# Swapping side chains on a nanobody against an XRE family regulator

The target was a bacterial transcriptional regulator of the XRE family, possibly a single domain of the full protein.

Target sequence: MIRIPSNRTPPHPGEMLLEEFLIPMNLTQRDLADAIHVPYQHINGIVNGRCNITPSTALRLPKFFGMSADFWMNVQVRWDSFYEILDKN

Starting nanobody: QVQLVESGGGLVQAGGSLRLSCAASGSTSEFFVSGWYRQAPGKQRELVAAITREGYTNYADSVKGRFTISRDNAKNTVYLQMNSLKPGDTAVYYCNLRGHEGGEIYRYWGQGTQVTVSS

Folding the sequences together gives this model.
Amino acid sequence: MIRIPSNRTPPHPGEMLLEEFLIPMNLTQRDLADAIHVPYQHINGIVNGRCNITPSTALRLPKFFGMSADFWMNVQVRWDSFYEILDKN
Amino acid sequence: QVQLVESGGGLVQAGGSLRLSCAASGSTSEFFVSGWYRQAPGKQRELVAAITREGYTNYADSVKGRFTISRDNAKNTVYLQMNSLKPGDTAVYYCNLRGHEGGEIYRYWGQGTQVTVSS
């Protein structure tokens, strides 16, 4: 996915991580967990939408991929904001 | 807007070498993953090699030890050194860059360069 349409559900950070980072590099969740020194279950939880991406993980991912922690936190904020609006409606 | 120029393909005898280049211009967007994919006639496009901005690499099993991906950030260029080429490496090779701006992911594909390995 190149862009997130404004009239669609934003992706969970786990979907973004899987679809735009892991799959394109043919990396497993365990490969990533090992590379950034977090438990496998943490990555699996994020990818499957059970866990939010934390600031700690957001700071570790740039050391591997080279993008800013702000990117990941913005993806998380878009997800959280969408569901906050949906709950109130 | 990013423009990709692929070069370095061609015809080569088995056992030979080629070096593919993918030069990107026109944008200051960071690309966090760069890679080479290939597609042979009647086959699905497959990843050959990928490299992150920080230099971590991954390779398809079929090319490990024979191919090397690298990047030159000053030239905004990604390379694929292909050694010990086999007829099975015959395919169109595509450069792919993934970057972001303002939280949006951008995917750029090259036009493809033919690599033909004769026996």

The site on the target comprised Met16, the stretch from Glu19 to Leu27, another from Lys63 to Ser68, and a helix bearing Phe71, Asn74, Val75 and Arg78. Residues are numbered sequentially along each chain, without an antibody numbering scheme. Every structure and outcome here was computed, and none was confirmed by experiment.

Step 1. Under F32H/H100L, interaction with the target was predicted to be about the same as at the start. In CDR1, histidine kept the phenylalanine's contacts with target Phe21 and Met67 but lost Phe65. In CDR3, leucine lay against target Met67 and Phe71 as histidine had. The starting design remained the best so far.

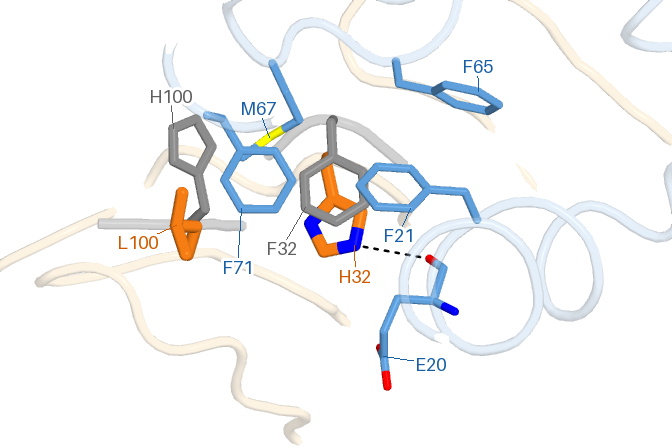
F32H/H100L near target Phe21, Phe65, Met67 and Phe71, with old side chains gray, new ones orange and target residues blue. These views use one predicted model apiece and draw its polar contacts as dashes; some don't hold up in repeat predictions, and the text doesn't count them.

Step 2. Carrying Y56F/R98K, the binder had a weaker predicted interaction than the best design so far. Its CDR2 Tyr56 had rested on target Phe64, while CDR3 Arg98 had touched Pro24 and formed a salt bridge with Glu20. The variant could not be placed reliably, leaving no new contacts to explain the drop.

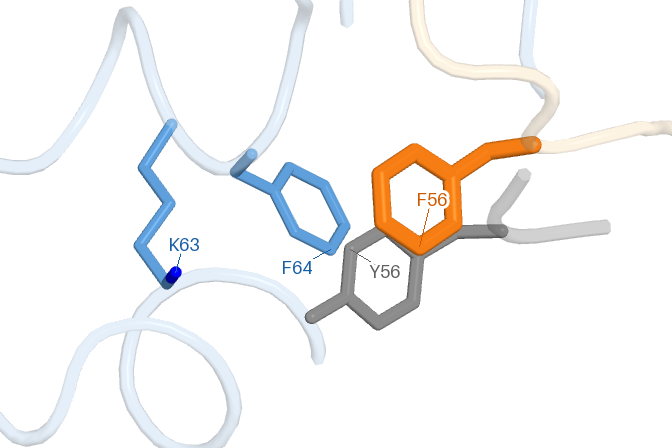
Y56F beside target Lys63 and Phe64.

Step 3. Following Y56T/N58Q, predicted binding was reduced. Threonine still touched target Phe64 and added a hydrogen bond to its backbone. The longer glutamine, also in CDR2, lay against target Met25 and Leu27 but lost asparagine's hydrogen bonds to the Met25 and Asn26 backbone. Either swap could have been responsible.

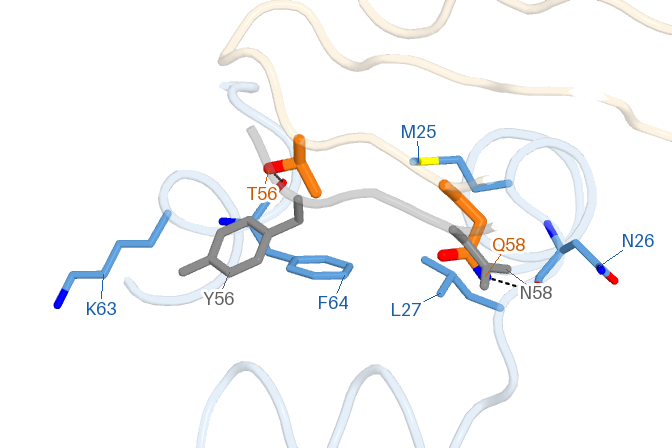
Y56T/N58Q with target Met25, Asn26, Leu27 and Phe64.

Step 4. With G103A, the binder's modelled hold tightened. The CDR3 glycine had only grazed target Phe71 and Arg78, whereas alanine settled against Asn74 and Val75. Its methyl group probably filled a small gap along that helix and may also have steadied the loop. This became the best design so far.

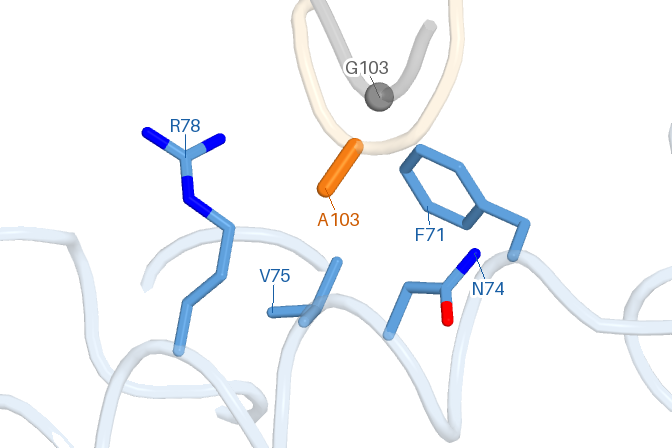
G103A against target Phe71, Asn74, Val75 and Arg78.

Step 5. R53Y/R98K was predicted to bind far more weakly than the best design so far. In CDR2, tyrosine stayed on target Gly66, but the main-chain hydrogen bond from position 53 to Phe65 disappeared. Lysine kept the salt bridge to target Glu20 and bonded to its backbone, yet lost Pro24. Preserving that charge pair was apparently not enough.

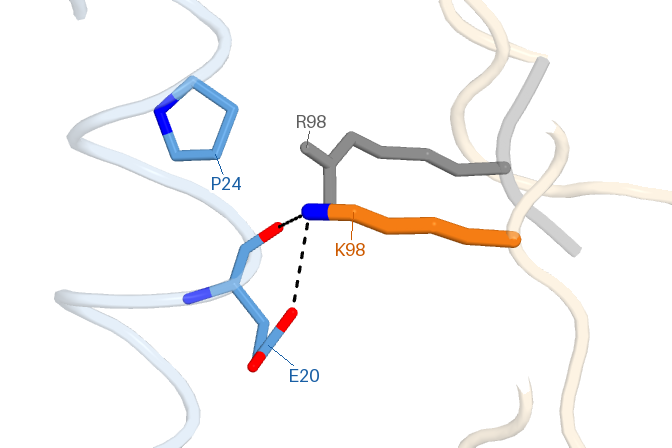
R98K with target Glu20 and Pro24.

Step 6. As a result of I105L, predicted affinity fell. Both isomers at this CDR3 position touched target Met16, Glu20, Phe21 and Phe71, so the contacts offered little explanation. Isoleucine branches closer to the backbone, and that shape may have suited this largely nonpolar patch better.

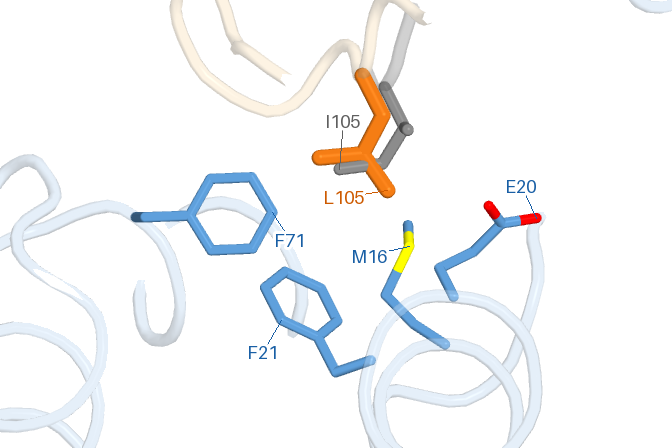
I105L among target Met16, Glu20, Phe21 and Phe71.

Step 7. Under E104D/Y106R, both in CDR3, interaction was predicted to be more favoured. The shorter aspartate kept the salt bridge to target Arg78, and the binder's Ala103 backbone gained a hydrogen bond to that arginine, perhaps because the loop sat more snugly. Position 106 made no lasting contact before or after. Neither swap could be credited alone, and both were carried forward.

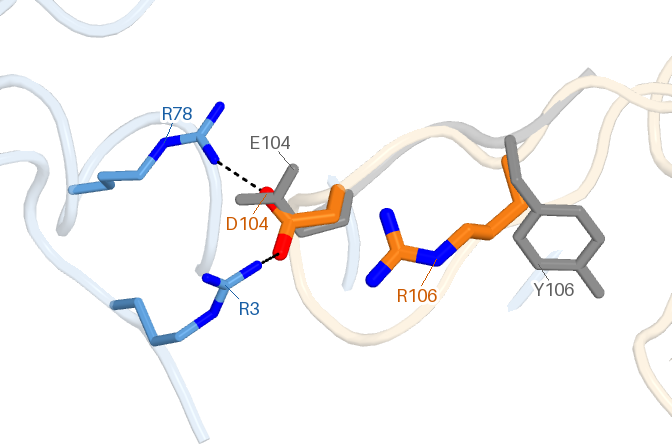
E104D/Y106R with target Arg3 and Arg78.

Step 8. Carrying Y56L, the binder formed a far weaker modelled interaction than the best design so far. Its tyrosine had by now spanned target Met25, Leu27 and Phe64, and leucine failed to reach Leu27. The hydrogen bond from binder Arg53 to target Phe65 also went. Being nonpolar seemed insufficient without tyrosine's reach and shape.

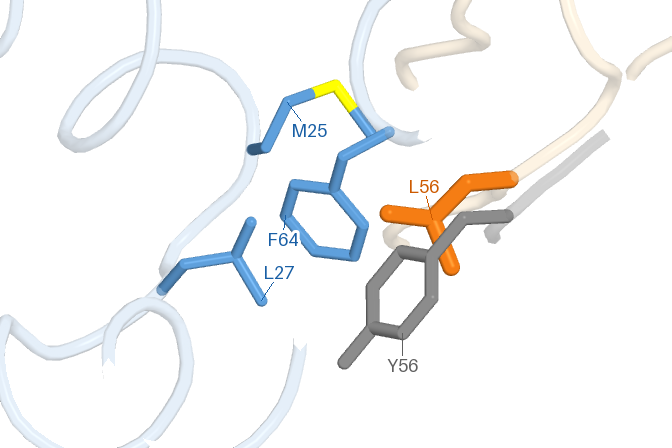
Y56L with target Met25, Leu27 and Phe64.

Step 9. Following R53M/I105L, computed binding was reduced. Methionine retained the contact with target Gly66 but not the main-chain bond to Phe65. Leucine added target Phe21 to the Met16, Glu20 and Phe71 that isoleucine touched in this design. Since I105L had already fared worse alone, the cost of methionine stayed uncertain.

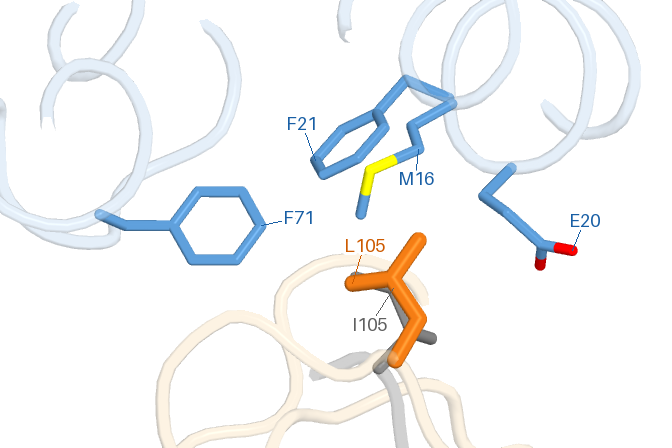
I105L beside target Met16, Glu20, Phe21 and Phe71.

Step 10. With Y56R, the predicted hold loosened. Arginine stayed against target Phe64 but gave up the tyrosine's contacts with Met25 and Leu27. A flexible, charged side chain was probably a poor cover for this nonpolar surface.

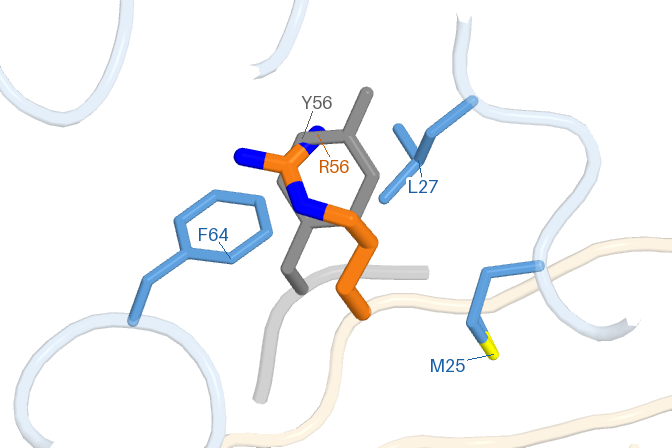
Y56R near target Met25, Leu27 and Phe64.

Step 11. V33Y was expected to bind far more weakly than the best design so far. The CDR1 valine had sat against target Met25 and Phe65. Tyrosine kept Met25, reached Pro24 and hydrogen-bonded to the proline's backbone, but left Phe65. Binder Arg53 and Glu54 lost contacts too, suggesting that the bulky ring displaced CDR2.

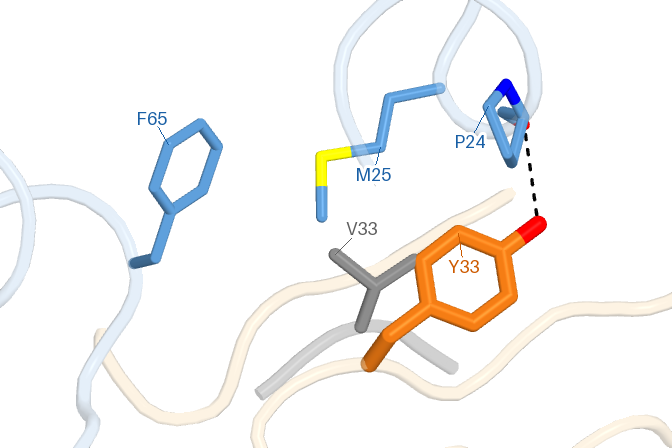
V33Y with target Pro24, Met25 and Phe65.

Step 12. As a result of H100V/G102V, predicted affinity dropped sharply. Where histidine had touched target Met67 and Phe71, the shorter valine reached only Phe71. At position 102, valine merely brushed target Phe71 and Asn74, as glycine had. Lost reach or a less pliable CDR3 could have been the cause.

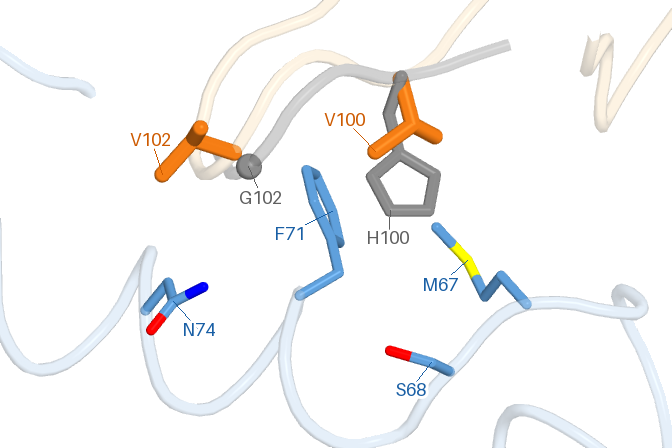
H100V/G102V near target Met67, Phe71 and Asn74.

Step 13. Under V33T/Y56R, the modelled interaction was strongly disfavoured. Threonine lost valine's contact with target Phe65 and hardly met Met25, while arginine again kept only Phe64. The drop exceeded that of Y56R alone, suggesting that a hydroxyl suited position 33 less well than the methyl it replaced.

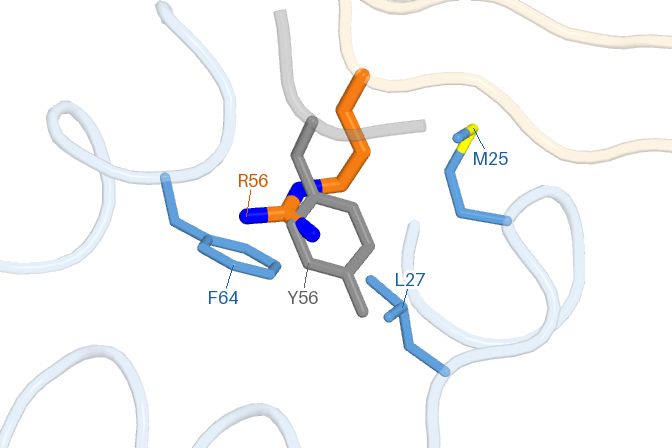
Y56R against target Met25, Leu27 and Phe64.

Step 14. Carrying A50D/R53Y, the binder had a far weaker predicted interaction than the best design so far. Its CDR2 alanine had nestled against target Met25, but aspartate only skimmed Pro24 and Met25. Tyrosine again kept Gly66 without the main-chain bond to Phe65. A charge beside methionine was plausibly costly, though the swaps were not separated.

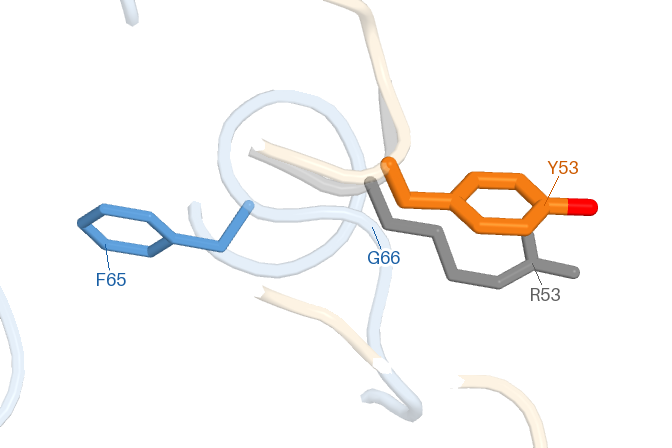
R53Y beside target Phe65 and Gly66.

Step 15. Following I51F/R98K, predicted binding was greatly reduced. Position 51 in CDR2 scarcely met target Met25 with either side chain. Lysine again held target Glu20 and lost Pro24, perhaps for lack of arginine's broad, flat end group. Phenylalanine might also have disturbed the nanobody's own packing.

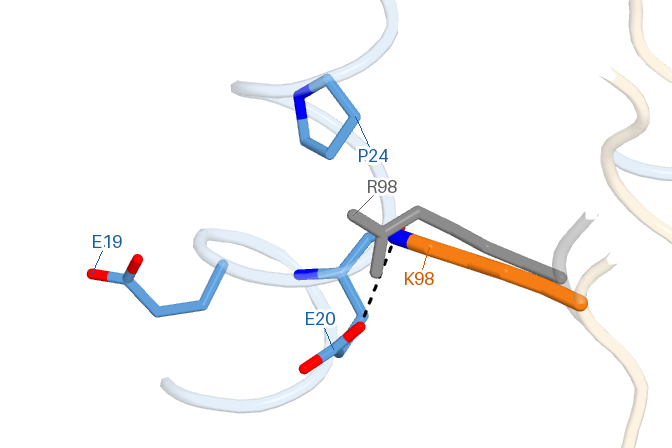
R98K near target Glu19, Glu20 and Pro24.

Step 16. With V33I, the computed hold tightened. Isoleucine kept valine's contacts with target Met25 and Phe65 and extended to Phe21 and Pro24. The extra carbon seemed to fill this nonpolar hollow without tyrosine's bulk or threonine's polarity. This became the best design so far.

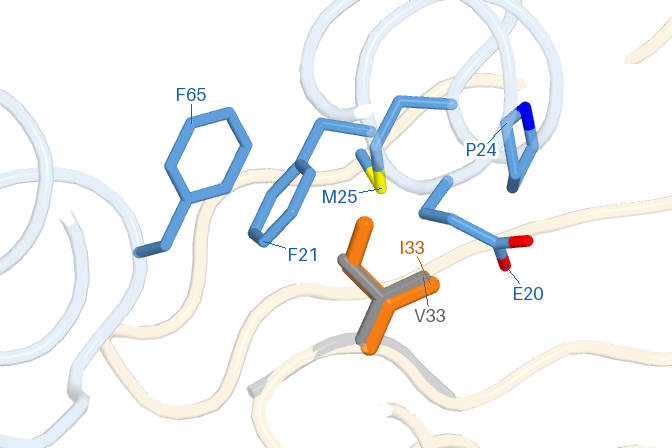
V33I among target Phe21, Pro24, Met25 and Phe65.

Step 17. E54W/I105K was predicted to bind far more weakly than the best design so far. Binder Glu54 in CDR2 had lain against target Phe64 and Gly66, and Ile105 against Met16, Glu20, Phe21 and Phe71. No trustworthy binding arrangement emerged, so crowding by tryptophan and burial of lysine's charge remained guesses.

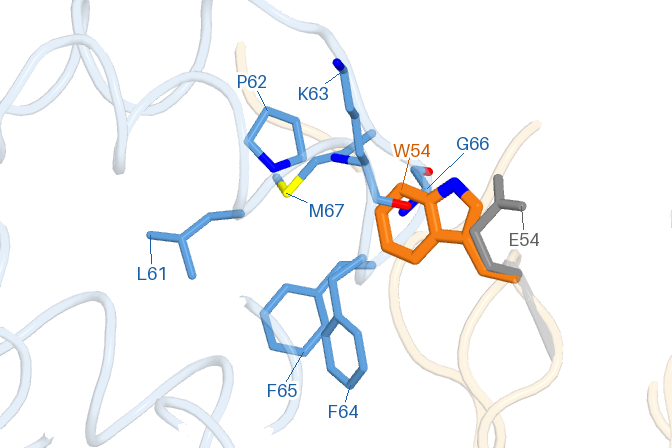
E54W, with the variant laid onto the earlier design's pose, near target Phe64, Phe65 and Gly66.

Step 18. As a result of F32Y/E54T, predicted affinity rose. Tyrosine kept the ring's contacts with target Phe21 and Met67 and added a hydrogen bond to the Glu20 backbone. Threonine traded glutamate's packing against target Phe64 and Gly66 for a hydrogen bond to the Phe64 backbone. Either new bond may have helped, and both swaps were kept.

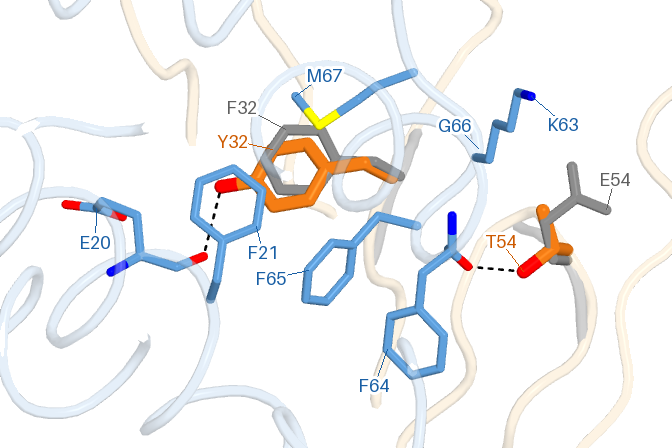
F32Y/E54T with target Glu20, Phe21, Phe64, Gly66 and Met67.

The best design overall carried F32Y/V33I/E54T/G103A/E104D/Y106R. It was predicted to bind far better than the starting nanobody, with a confidently modelled interface.

Final nanobody: QVQLVESGGGLVQAGGSLRLSCAASGSTSEFYISGWYRQAPGKQRELVAAITRTGYTNYADSVKGRFTISRDNAKNTVYLQMNSLKPGDTAVYYCNLRGHEGADIRRYWGQGTQVTVSS

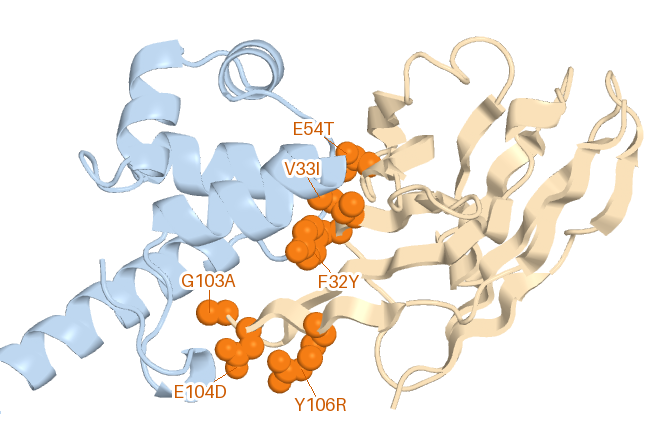
The whole final complex, with the target pale blue, the binder pale orange and side chains that differ from the start as orange spheres.

For this target, the predictions favoured closely fitted packing, with the clearest evidence coming from single swaps. Binder position 33 did best with isoleucine against target Phe21, Pro24, Met25 and Phe65. Position 56 preferred tyrosine across Met25, Leu27 and Phe64, position 103 a small alanine on Asn74 and Val75, and position 105 isoleucine beside Met16, Phe21 and Phe71. The best design also kept a small Ala50 on target Met25 and a His100 long enough to reach Met67.

Around that packing, the favoured design met target Glu20 with Arg98 and Arg107, and target Arg78 with Asp104. Its Tyr32, Thr54, Asn58 and the main chain of Arg53 hydrogen-bonded to the target's backbone, though their individual contributions were never isolated.

The predictions argued against a bulky ring or a polar group at binder position 33, replacing Tyr56, and even leucine at 105. Lysine at 98, replacements for Arg53, new charges at 50 or 105, valines at 100 and 102, and large rings at 51 or 54 appeared only in paired swaps that fared worse, making them grounds for caution.